The target is a bacterial protein annotated as a peroxiredoxin, and the binder is a nanobody.

Target sequence: MKKTLGIYVTSDRHLEQLMLLCKAARKKDVAVKVFFTHEGTRLCTDLQLKELAGMVDVALCKVGFESLKLDESESVLDSKAYSSQSWHAEMIYDCDRYLTF

Starting nanobody: DVQLVESGGGLVQPGGSLRLSCAASGRSISRDLMGWFRQAPGKEREFVVAITVDGLILDAVSLEGRFTISRDNAKNTVYLQINSLRPEDTAVYYCASPYLLYSGDPDDEDNYNYWGQGTLVTVSS

Backbone model:
Amino acid sequence: MKKTLGIYVTSDRHLEQLMLLCKAARKKDVAVKVFFTHEGTRLCTDLQLKELAGMVDVALCKVGFESLKLDESESVLDSKAYSSQSWHAEMIYDCDRYLTF
Amino acid sequence: DVQLVESGGGLVQPGGSLRLSCAASGRSISRDLMGWFRQAPGKEREFVVAITVDGLILDAVSLEGRFTISRDNAKNTVYLQINSLRPEDTAVYYCASPYLLYSGDPDDEDNYNYWGQGTLVTVSS
């Protein structure tokens, strides 16, 4: 049975640690789901996130994105990743482990 | 903002080998996941192989390891080595790069935003 790790990113201060964890989990064939919310949503404009392509499922809080007045044209996330807060609840329910940054 | 140009296609005999190239311009692809897809006549485009930034190779199991991807960042180019060619490998081969994140599935063509125009490989019957 494949294990799933959920990561709730609430801060924009831990990108390097997030990247290292995601890459390590992928090497161990652990499915990873990442949700960006509040200040963590600012990370959606950081080009380093592109290195996670093909490794993790991502979503971000649409309300937080709009509240921070972020520019979608500078985001590295697909429009399908912009999600409601209910996605976070589903992540906790569906995942074997849950971490918060 | 990136252009991808495939080359190296042509007519080959069954059992032969071929090396395809995907040259990128407009920006560096050194930090991109790069993928190869193919589309046979009358069929949907299918995943062949991808290489991640850190060198992990993700290939389609049905292709039995006959397809090898490599990256040369100095030339801003990705290669596809095709070995033991079969008539069913006849297809247009596309190089692709994801720009926007959503799915962790490298065989999901919807993750790939930039596509080359393709290069035709024909394996004689």
């Amino acid at each position: 049975m494949k294990k799933t790790l959920g990561i709730y990113v609430t801060s924009d201060r831990h990108l390097e640690q997030l990247m290292l964890l995601c890459k390590a989990a992928r090497k161990k064939d652990v499915a990873v789901k990442v949700f960006f919310t509040h200040e963590g949503t600012r990370l959606c404009t950081d080009l380093q996130l592109k290195e996670l392509a093909g490794m993790v499922d991502v979503a971000l809080c649409k309300v937080g994105f709009e509240s921070l007045k972020l520019d979608e044209s500078e985001s590295v996330l697909d429009s399908k990743a912009y999600s409601s807060q209910s996605w976070h609840a589903e992540m906790i329910y569906d995942c074997d482990r849950y971490l918060t940054f | 903002d990136v252009q991808l140009v495939e080359s190296g296609g042509g007519l080959v005999q069954p059992g032969g080998s071929l090396r395809l190239s995907c040259a990128a311009s407009g920006r560096s692809i050194s930090r991109d996941l790069m993928g190869w897809f193919r589309q046979a006549p009358g069929k949907e485009r299918e995943f062949v192989v991808a290489i991640t930034v850190d060198g992990l190779i993700l290939d389609a199991v049905s292709l039995e390891g006959r397809f090898t991807i490599s990256r040369d960042n100095a030339k801003n180019t990705v290669y596809l080595q095709i070995n033991s060619l079969r008539p069913e490998d006849t297809a247009v081969y596309y190089c692709a790069s994801p720009y926007l994140l959503y799915s962790g599935d490298p065989d999901d063509e919807d993750n790939y935003n930039y596509w080359g125009q393709g290069t035709l490989v024909t394996v004689s019957s």

The site spans target helices bearing Lys23 to Lys27 and Leu47 to Leu52, a loop from Ala53 to Val56, a strand with Asp57 and Val58, and the stretch from Ser75 to Ala81. Numbering is sequential along each chain, not by an antibody scheme. All structures and effects on binding here are computed, not measured. Each mutant is built on the running best, initially the starting nanobody.

## Mutant 1

Asp54Tyr changes a CDR2 residue that grazes the target's Lys23, Lys27 and Met55. Tyr102Leu, in CDR3, replaces a ring resting against target Asp78, Lys80 and Ala81, at a position backbone-bonded to Val58. Judged against the running best, the pair confers diminished predicted binding. No reliable pose emerges, and either mutation could be responsible.

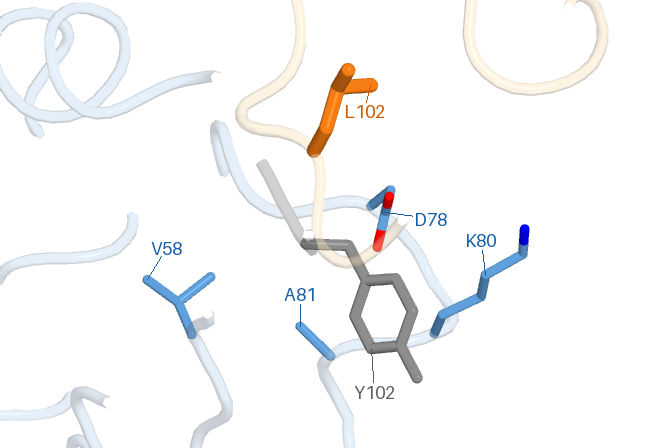
Tyr102Leu beside Val58, Asp78, Lys80 and Ala81, with the old side chain gray, the new one orange and target residues blue. These views use one predicted model apiece and draw its polar contacts as dashes; the text counts only contacts that most of the models share.

## Mutant 2

Asp32Trp replaces a CDR1 carboxylate that forms a salt bridge with the target's Lys50. According to the prediction, this variant binds far worse than the running best. Its placement is uncertain; plausibly the bulky, neutral indole both forfeits the charge pairing and crowds the interface.

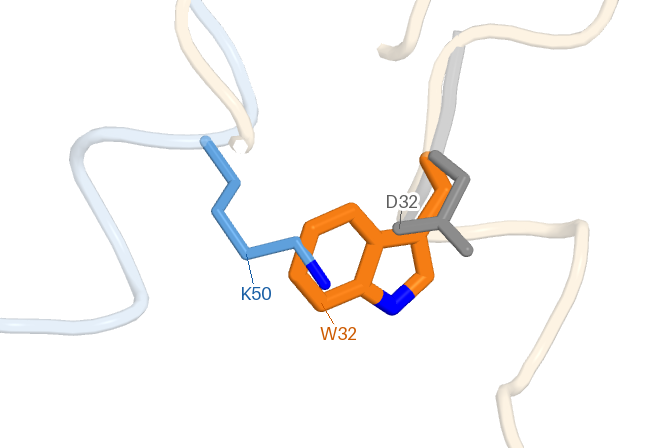
Asp32Trp overlaid on the earlier pose, beside target Lys50.

## Mutant 3

Ser103Arg lengthens a CDR3 residue that only brushes the target's Gly54, Val56 and Asp57. The modelled binder is likely tighter than the running best, and Arg103 is carried forward. It forms a salt bridge with Asp57, a plausible source of the gain. Elsewhere, binder Tyr99 gains a backbone hydrogen bond to Lys50, while binder Asp105 comes close to the like-charged Asp57.

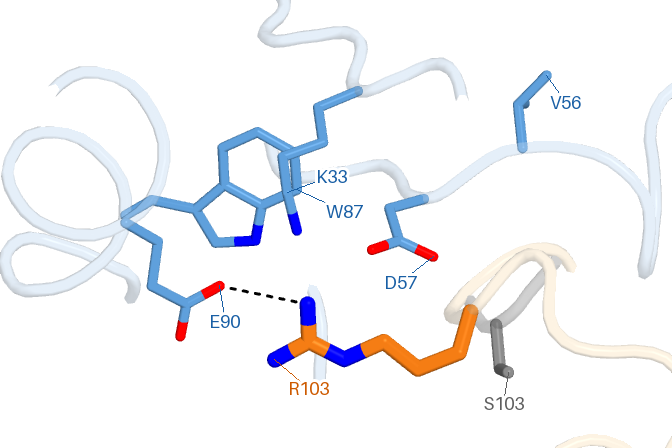
Ser103Arg with target Lys33, Asp57 and Glu90.

## Mutant 4

Leu33Ile alters a CDR1 side chain lying against the target's Gly54. Judged against the running best, it greatly diminishes predicted binding, leaving no dependable pose. Isoleucine is similarly hydrophobic but branches nearer the backbone, so shape probably matters here.

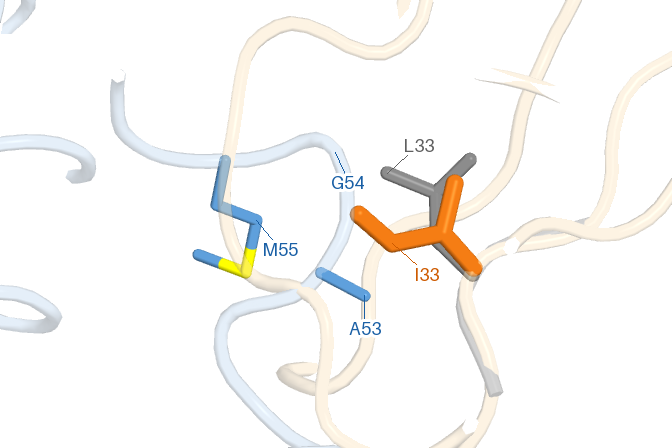
Leu33Ile overlaid on the earlier pose, near target Ala53, Gly54 and Met55.

## Mutant 5

Leu33Ser shrinks that same neighbor of target Gly54, while Tyr102Asp removes the ring beside target Asp78, Lys80 and Ala81. According to the prediction, the variant binds far worse than the running best, and it cannot be placed with confidence. Both mutations give up nonpolar surface, and Asp102 might repel Asp78, but their effects cannot be separated.

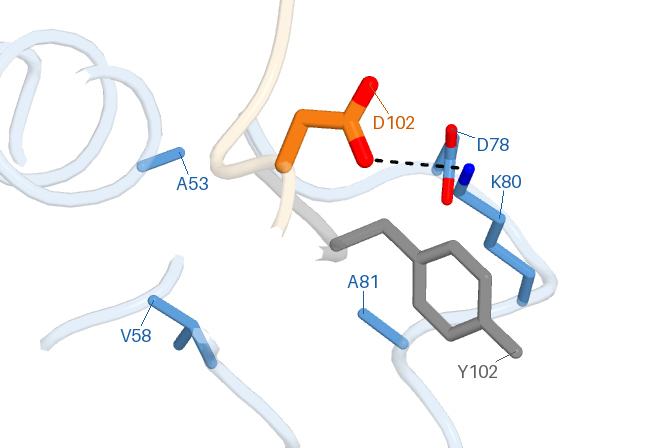
Tyr102Asp with target Val58, Asp78, Lys80 and Ala81.

## Mutant 6

Asn113Leu replaces a CDR3 residue that hydrogen-bonds to the target's Asp78. The binder is expected to be much looser than the running best. Its pose is unresolved, perhaps because leucine offers the carboxylate no side-chain hydrogen bond.

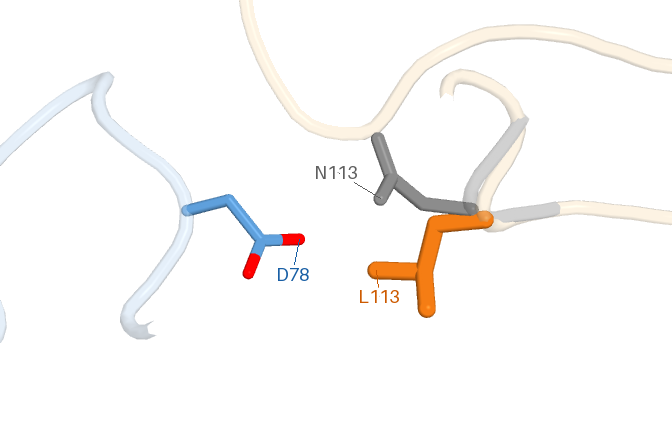
Asn113Leu overlaid on the earlier pose, beside target Asp78.

## Mutant 7

Tyr102Ile changes only the CDR3 residue that is backbone-bonded to target Val58 and leans on Asp78, Lys80 and Ala81. Against the running best, predicted binding falls sharply. No convincing pose remains, suggesting that a branched aliphatic group cannot stand in for the broad, flat ring.

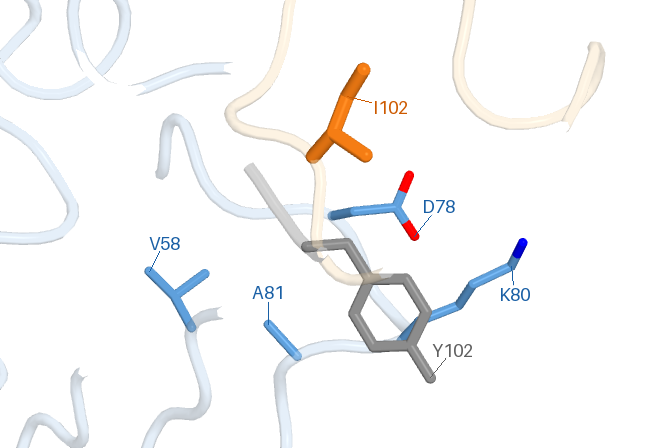
Tyr102Ile with target Val58, Asp78, Lys80 and Ala81.

## Mutant 8

Leu101Val shortens a CDR3 side chain nestled among the target's Leu49, Lys50, Leu52, Ala53, Val58, Val76 and Leu77. Arg103Tyr replaces the salt-bridge partner of target Asp57. According to the prediction, this variant binds far worse than the running best, with no settled pose. Valine may underfill the pocket, though the lost charge could also contribute.

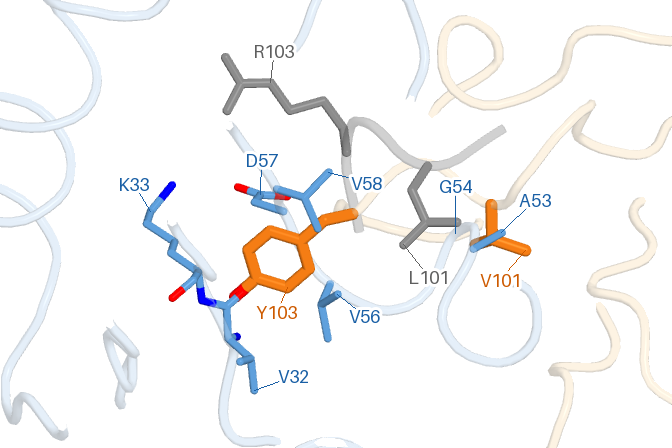
Leu101Val and Arg103Tyr overlaid on the earlier pose, near target Lys33, Ala53, Asp57 and Val58.

## Mutant 9

Leu33Arg puts a long, charged side chain where leucine meets the target's Gly54. The modelled binder is likely much looser than the running best and has no trustworthy pose. Together with the isoleucine result, this suggests a snug space suited to leucine's shape.

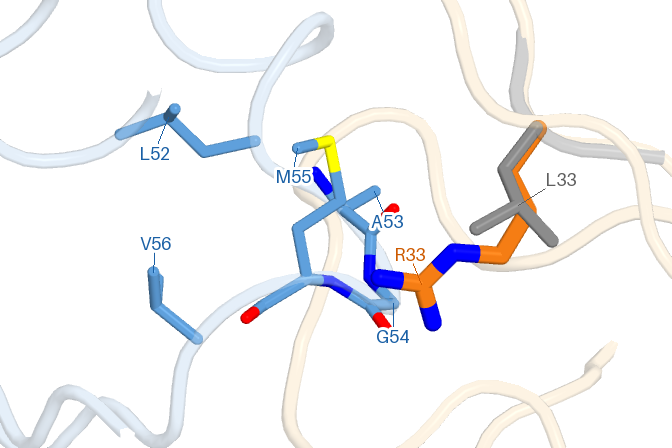
Leu33Arg overlaid on the earlier pose, near target Ala53, Gly54 and Met55.

## Mutant 10

Leu56Trp enlarges a CDR2 residue with no lasting target contact, and Pro98Leu replaces a CDR3 proline resting on the target's Ala53 and Gly54. Judged against the running best, the pair confers greatly improved predicted binding, and both are carried forward.

Trp56 lies against target Arg26 and Lys27, while Leu98 keeps the proline's partners. Binder Arg31 now hydrogen-bonds to the backbone of Leu47 and touches Lys50, and binder Leu100 leaves Val76. An indole suits long, basic side chains, and removing proline may relax CDR3, but neither mutation is tested alone.

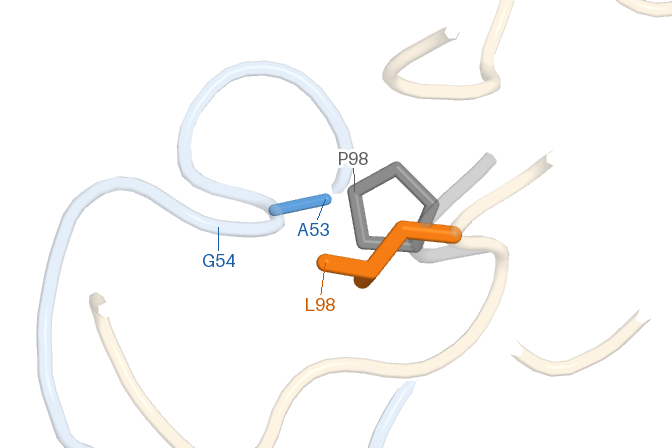
Pro98Leu with target Ala53 and Gly54.

## Mutant 11

Trp56Leu removes the ring from target Arg26 and Lys27. Arg103Gly removes a side chain that now pairs with target Asp57 and Glu90 but sits near the like-charged Lys33. According to the prediction, the variant binds about as well as the running best, which stays in place.

Leu56 merely grazes Met55, and Gly103 skims Val56 and Asp57. Binder Val53, Leu100 and Pro106 gain contacts with Lys50, Val76 and Gly54 respectively, while binder Leu33 and Leu98 lose some. Neither Trp56 nor Arg103 seems indispensable. That hints at a role for the retained Leu98, although its contacts do not explain one.

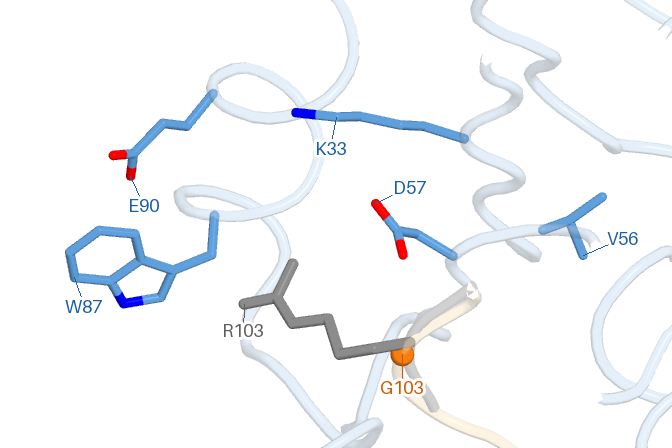
Arg103Gly with target Lys33, Asp57 and Glu90.

## Mutant 12

Arg31Asn shortens the CDR1 residue touching target Leu47 and Lys50, and Asp54Gly removes what is now a salt bridge to target Lys23. The modelled binder is likely on par with the running best, so neither mutation is kept. Asn31 still meets Lys50, Gly54 makes no stable contact, and binder Trp56 extends to Lys23. The lost polar interactions appear replaceable.

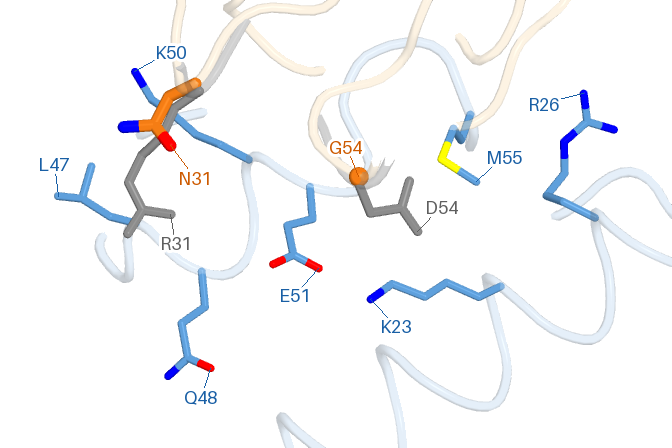
Arg31Asn and Asp54Gly with target Lys23, Leu47 and Lys50.

## Mutant 13

Tyr102Phe takes the hydroxyl off the ring beside target Asp78, Lys80 and Ala81, and Arg103Lys changes the partner of target Asp57 and Glu90. Judged against the running best, predicted binding is essentially unchanged, and the pair is set aside.

Phe102 preserves the tyrosine's contacts, so the ring probably matters more than the hydroxyl. Lys103 forms neither salt bridge, and the binder loses some contact with Ala53 and Lys50, at little apparent cost.

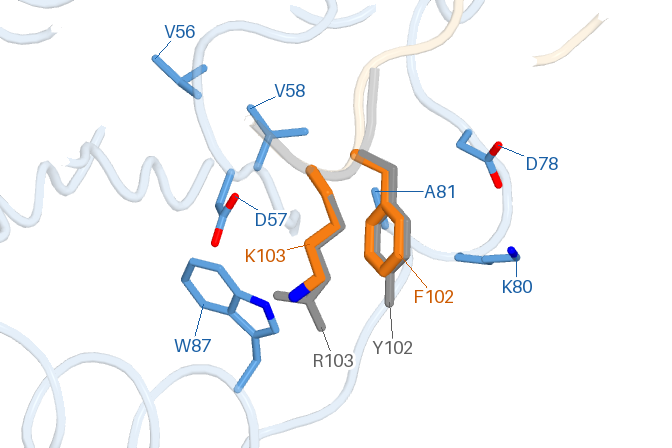
Tyr102Phe and Arg103Lys with target Asp57, Val58, Asp78, Lys80 and Ala81.

## Mutant 14

Pro106Thr replaces a CDR3 proline in glancing contact with the target's Gly54. According to the prediction, this variant binds better than the running best and takes its place. Thr106 settles against Gly54 as binder Leu33 and Leu98 withdraw from it. Leu98 also leaves Ala53, and binder Leu100 regains Val76. A less constrained backbone may let CDR3 seat more closely.

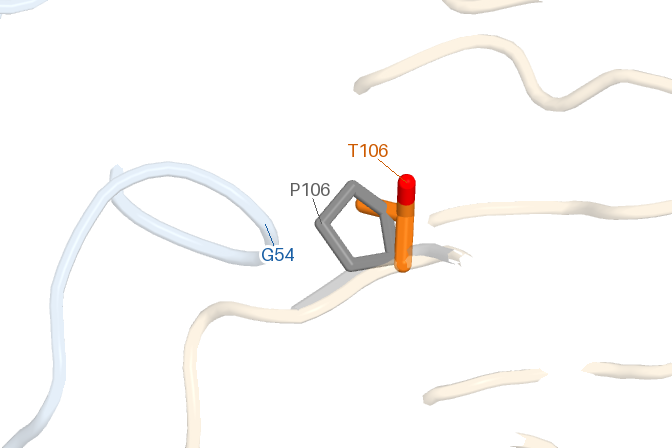
Pro106Thr beside target Gly54.

## Mutant 15

Val53Asp introduces a charge where CDR2 presses against the target's Lys50 and Glu51. The binder is expected to be far looser than the running best. The pose shifts and Asp53 scarcely reaches Glu51; binder Arg31 loses Leu47, and binder Asp54 loses its bridge to Lys23. Repulsion from Glu51 and lost nonpolar contact probably outweigh any attraction to Lys50.

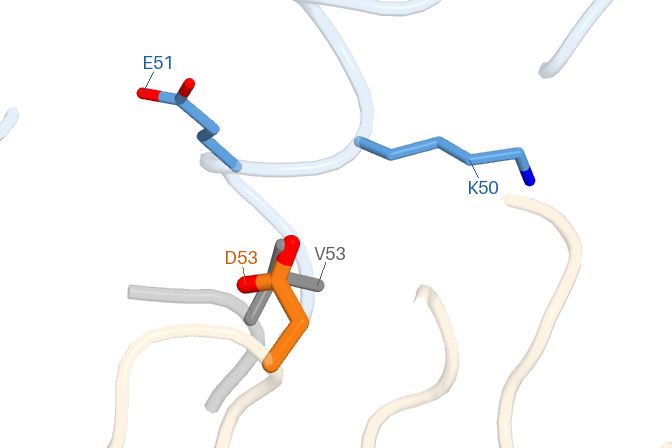
Val53Asp with target Lys50 and Glu51.

## Mutant 16

Leu101Thr changes the residue tucked against target Leu49, Lys50, Leu52 and Ala53 and backbone-bonded to Val76 and Asp78. Judged against the running best, it confers greatly diminished predicted binding, without a credible pose. Threonine is probably too short and polar for this largely hydrophobic pocket.

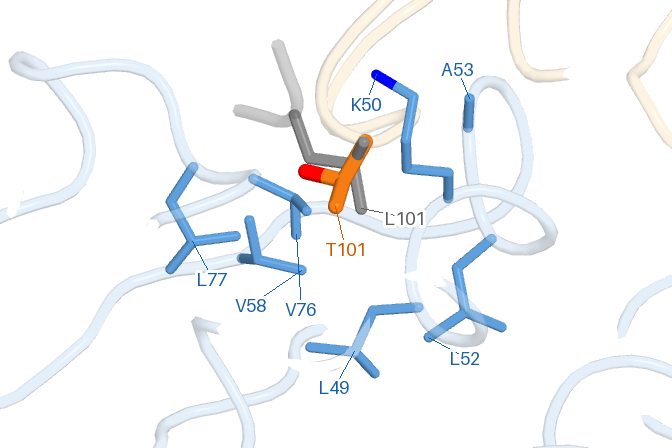
Leu101Thr overlaid on the earlier pose, among target Leu49, Lys50, Leu52 and Ala53.

## Mutant 17

Leu101Tyr offers a larger side chain to the same pocket of target Leu49, Lys50, Leu52 and Ala53. According to the prediction, this variant binds far worse than the running best, and its position is indeterminate. With smaller and larger replacements both faring poorly, the pocket appears sized for leucine.

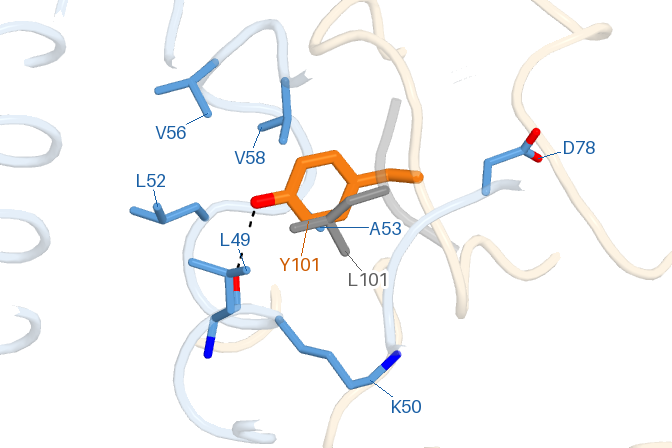
Leu101Tyr among target Leu49, Lys50, Leu52 and Ala53.

## What the predictions favor

The best design overall is mutant 14, carrying Leu56Trp, Pro98Leu, Ser103Arg and Pro106Thr. It has a confidently modelled interface and is predicted to bind far better than the starting nanobody.

Final nanobody: DVQLVESGGGLVQPGGSLRLSCAASGRSISRDLMGWFRQAPGKEREFVVAITVDGWILDAVSLEGRFTISRDNAKNTVYLQINSLRPEDTAVYYCASLYLLYRGDTDDEDNYNYWGQGTLVTVSS

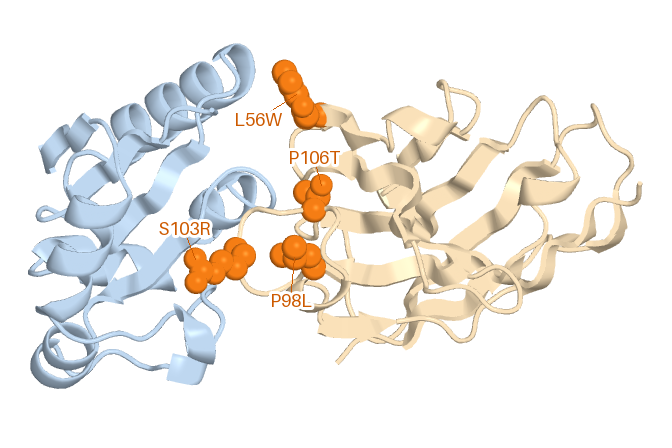
The final complex, with the target pale blue, the binder pale orange and side chains that differ from the start as orange spheres.

The predictions favor a CDR3 whose backbone at 101, 102 and 104 hydrogen-bonds to the target's Val76, Asp78, Val58 and Val56. Binder position 101 wants leucine for the pocket by target Leu49, Leu52 and Ala53, and 102 wants an aromatic ring against Lys80 and Ala81. Leucine is preferred at binder 33, and nonpolar valine at 53. Binder Asp32 and Asn113 are best retained, although their earlier polar contacts do not persist in the final interface.

Arginine at binder 103 suits target Asp57, and tryptophan at 56 suits Arg26 and Lys27, but these positions, like 31 and 54, tolerate change in the pairs tried. Threonine is favored over proline at 106, and leucine may be at 98. The changes to avoid are resizing Leu101, losing the ring at 102, reshaping Leu33, putting hydrophobic bulk at 32 or 113, and placing an acid at 53 beside the target's Glu51.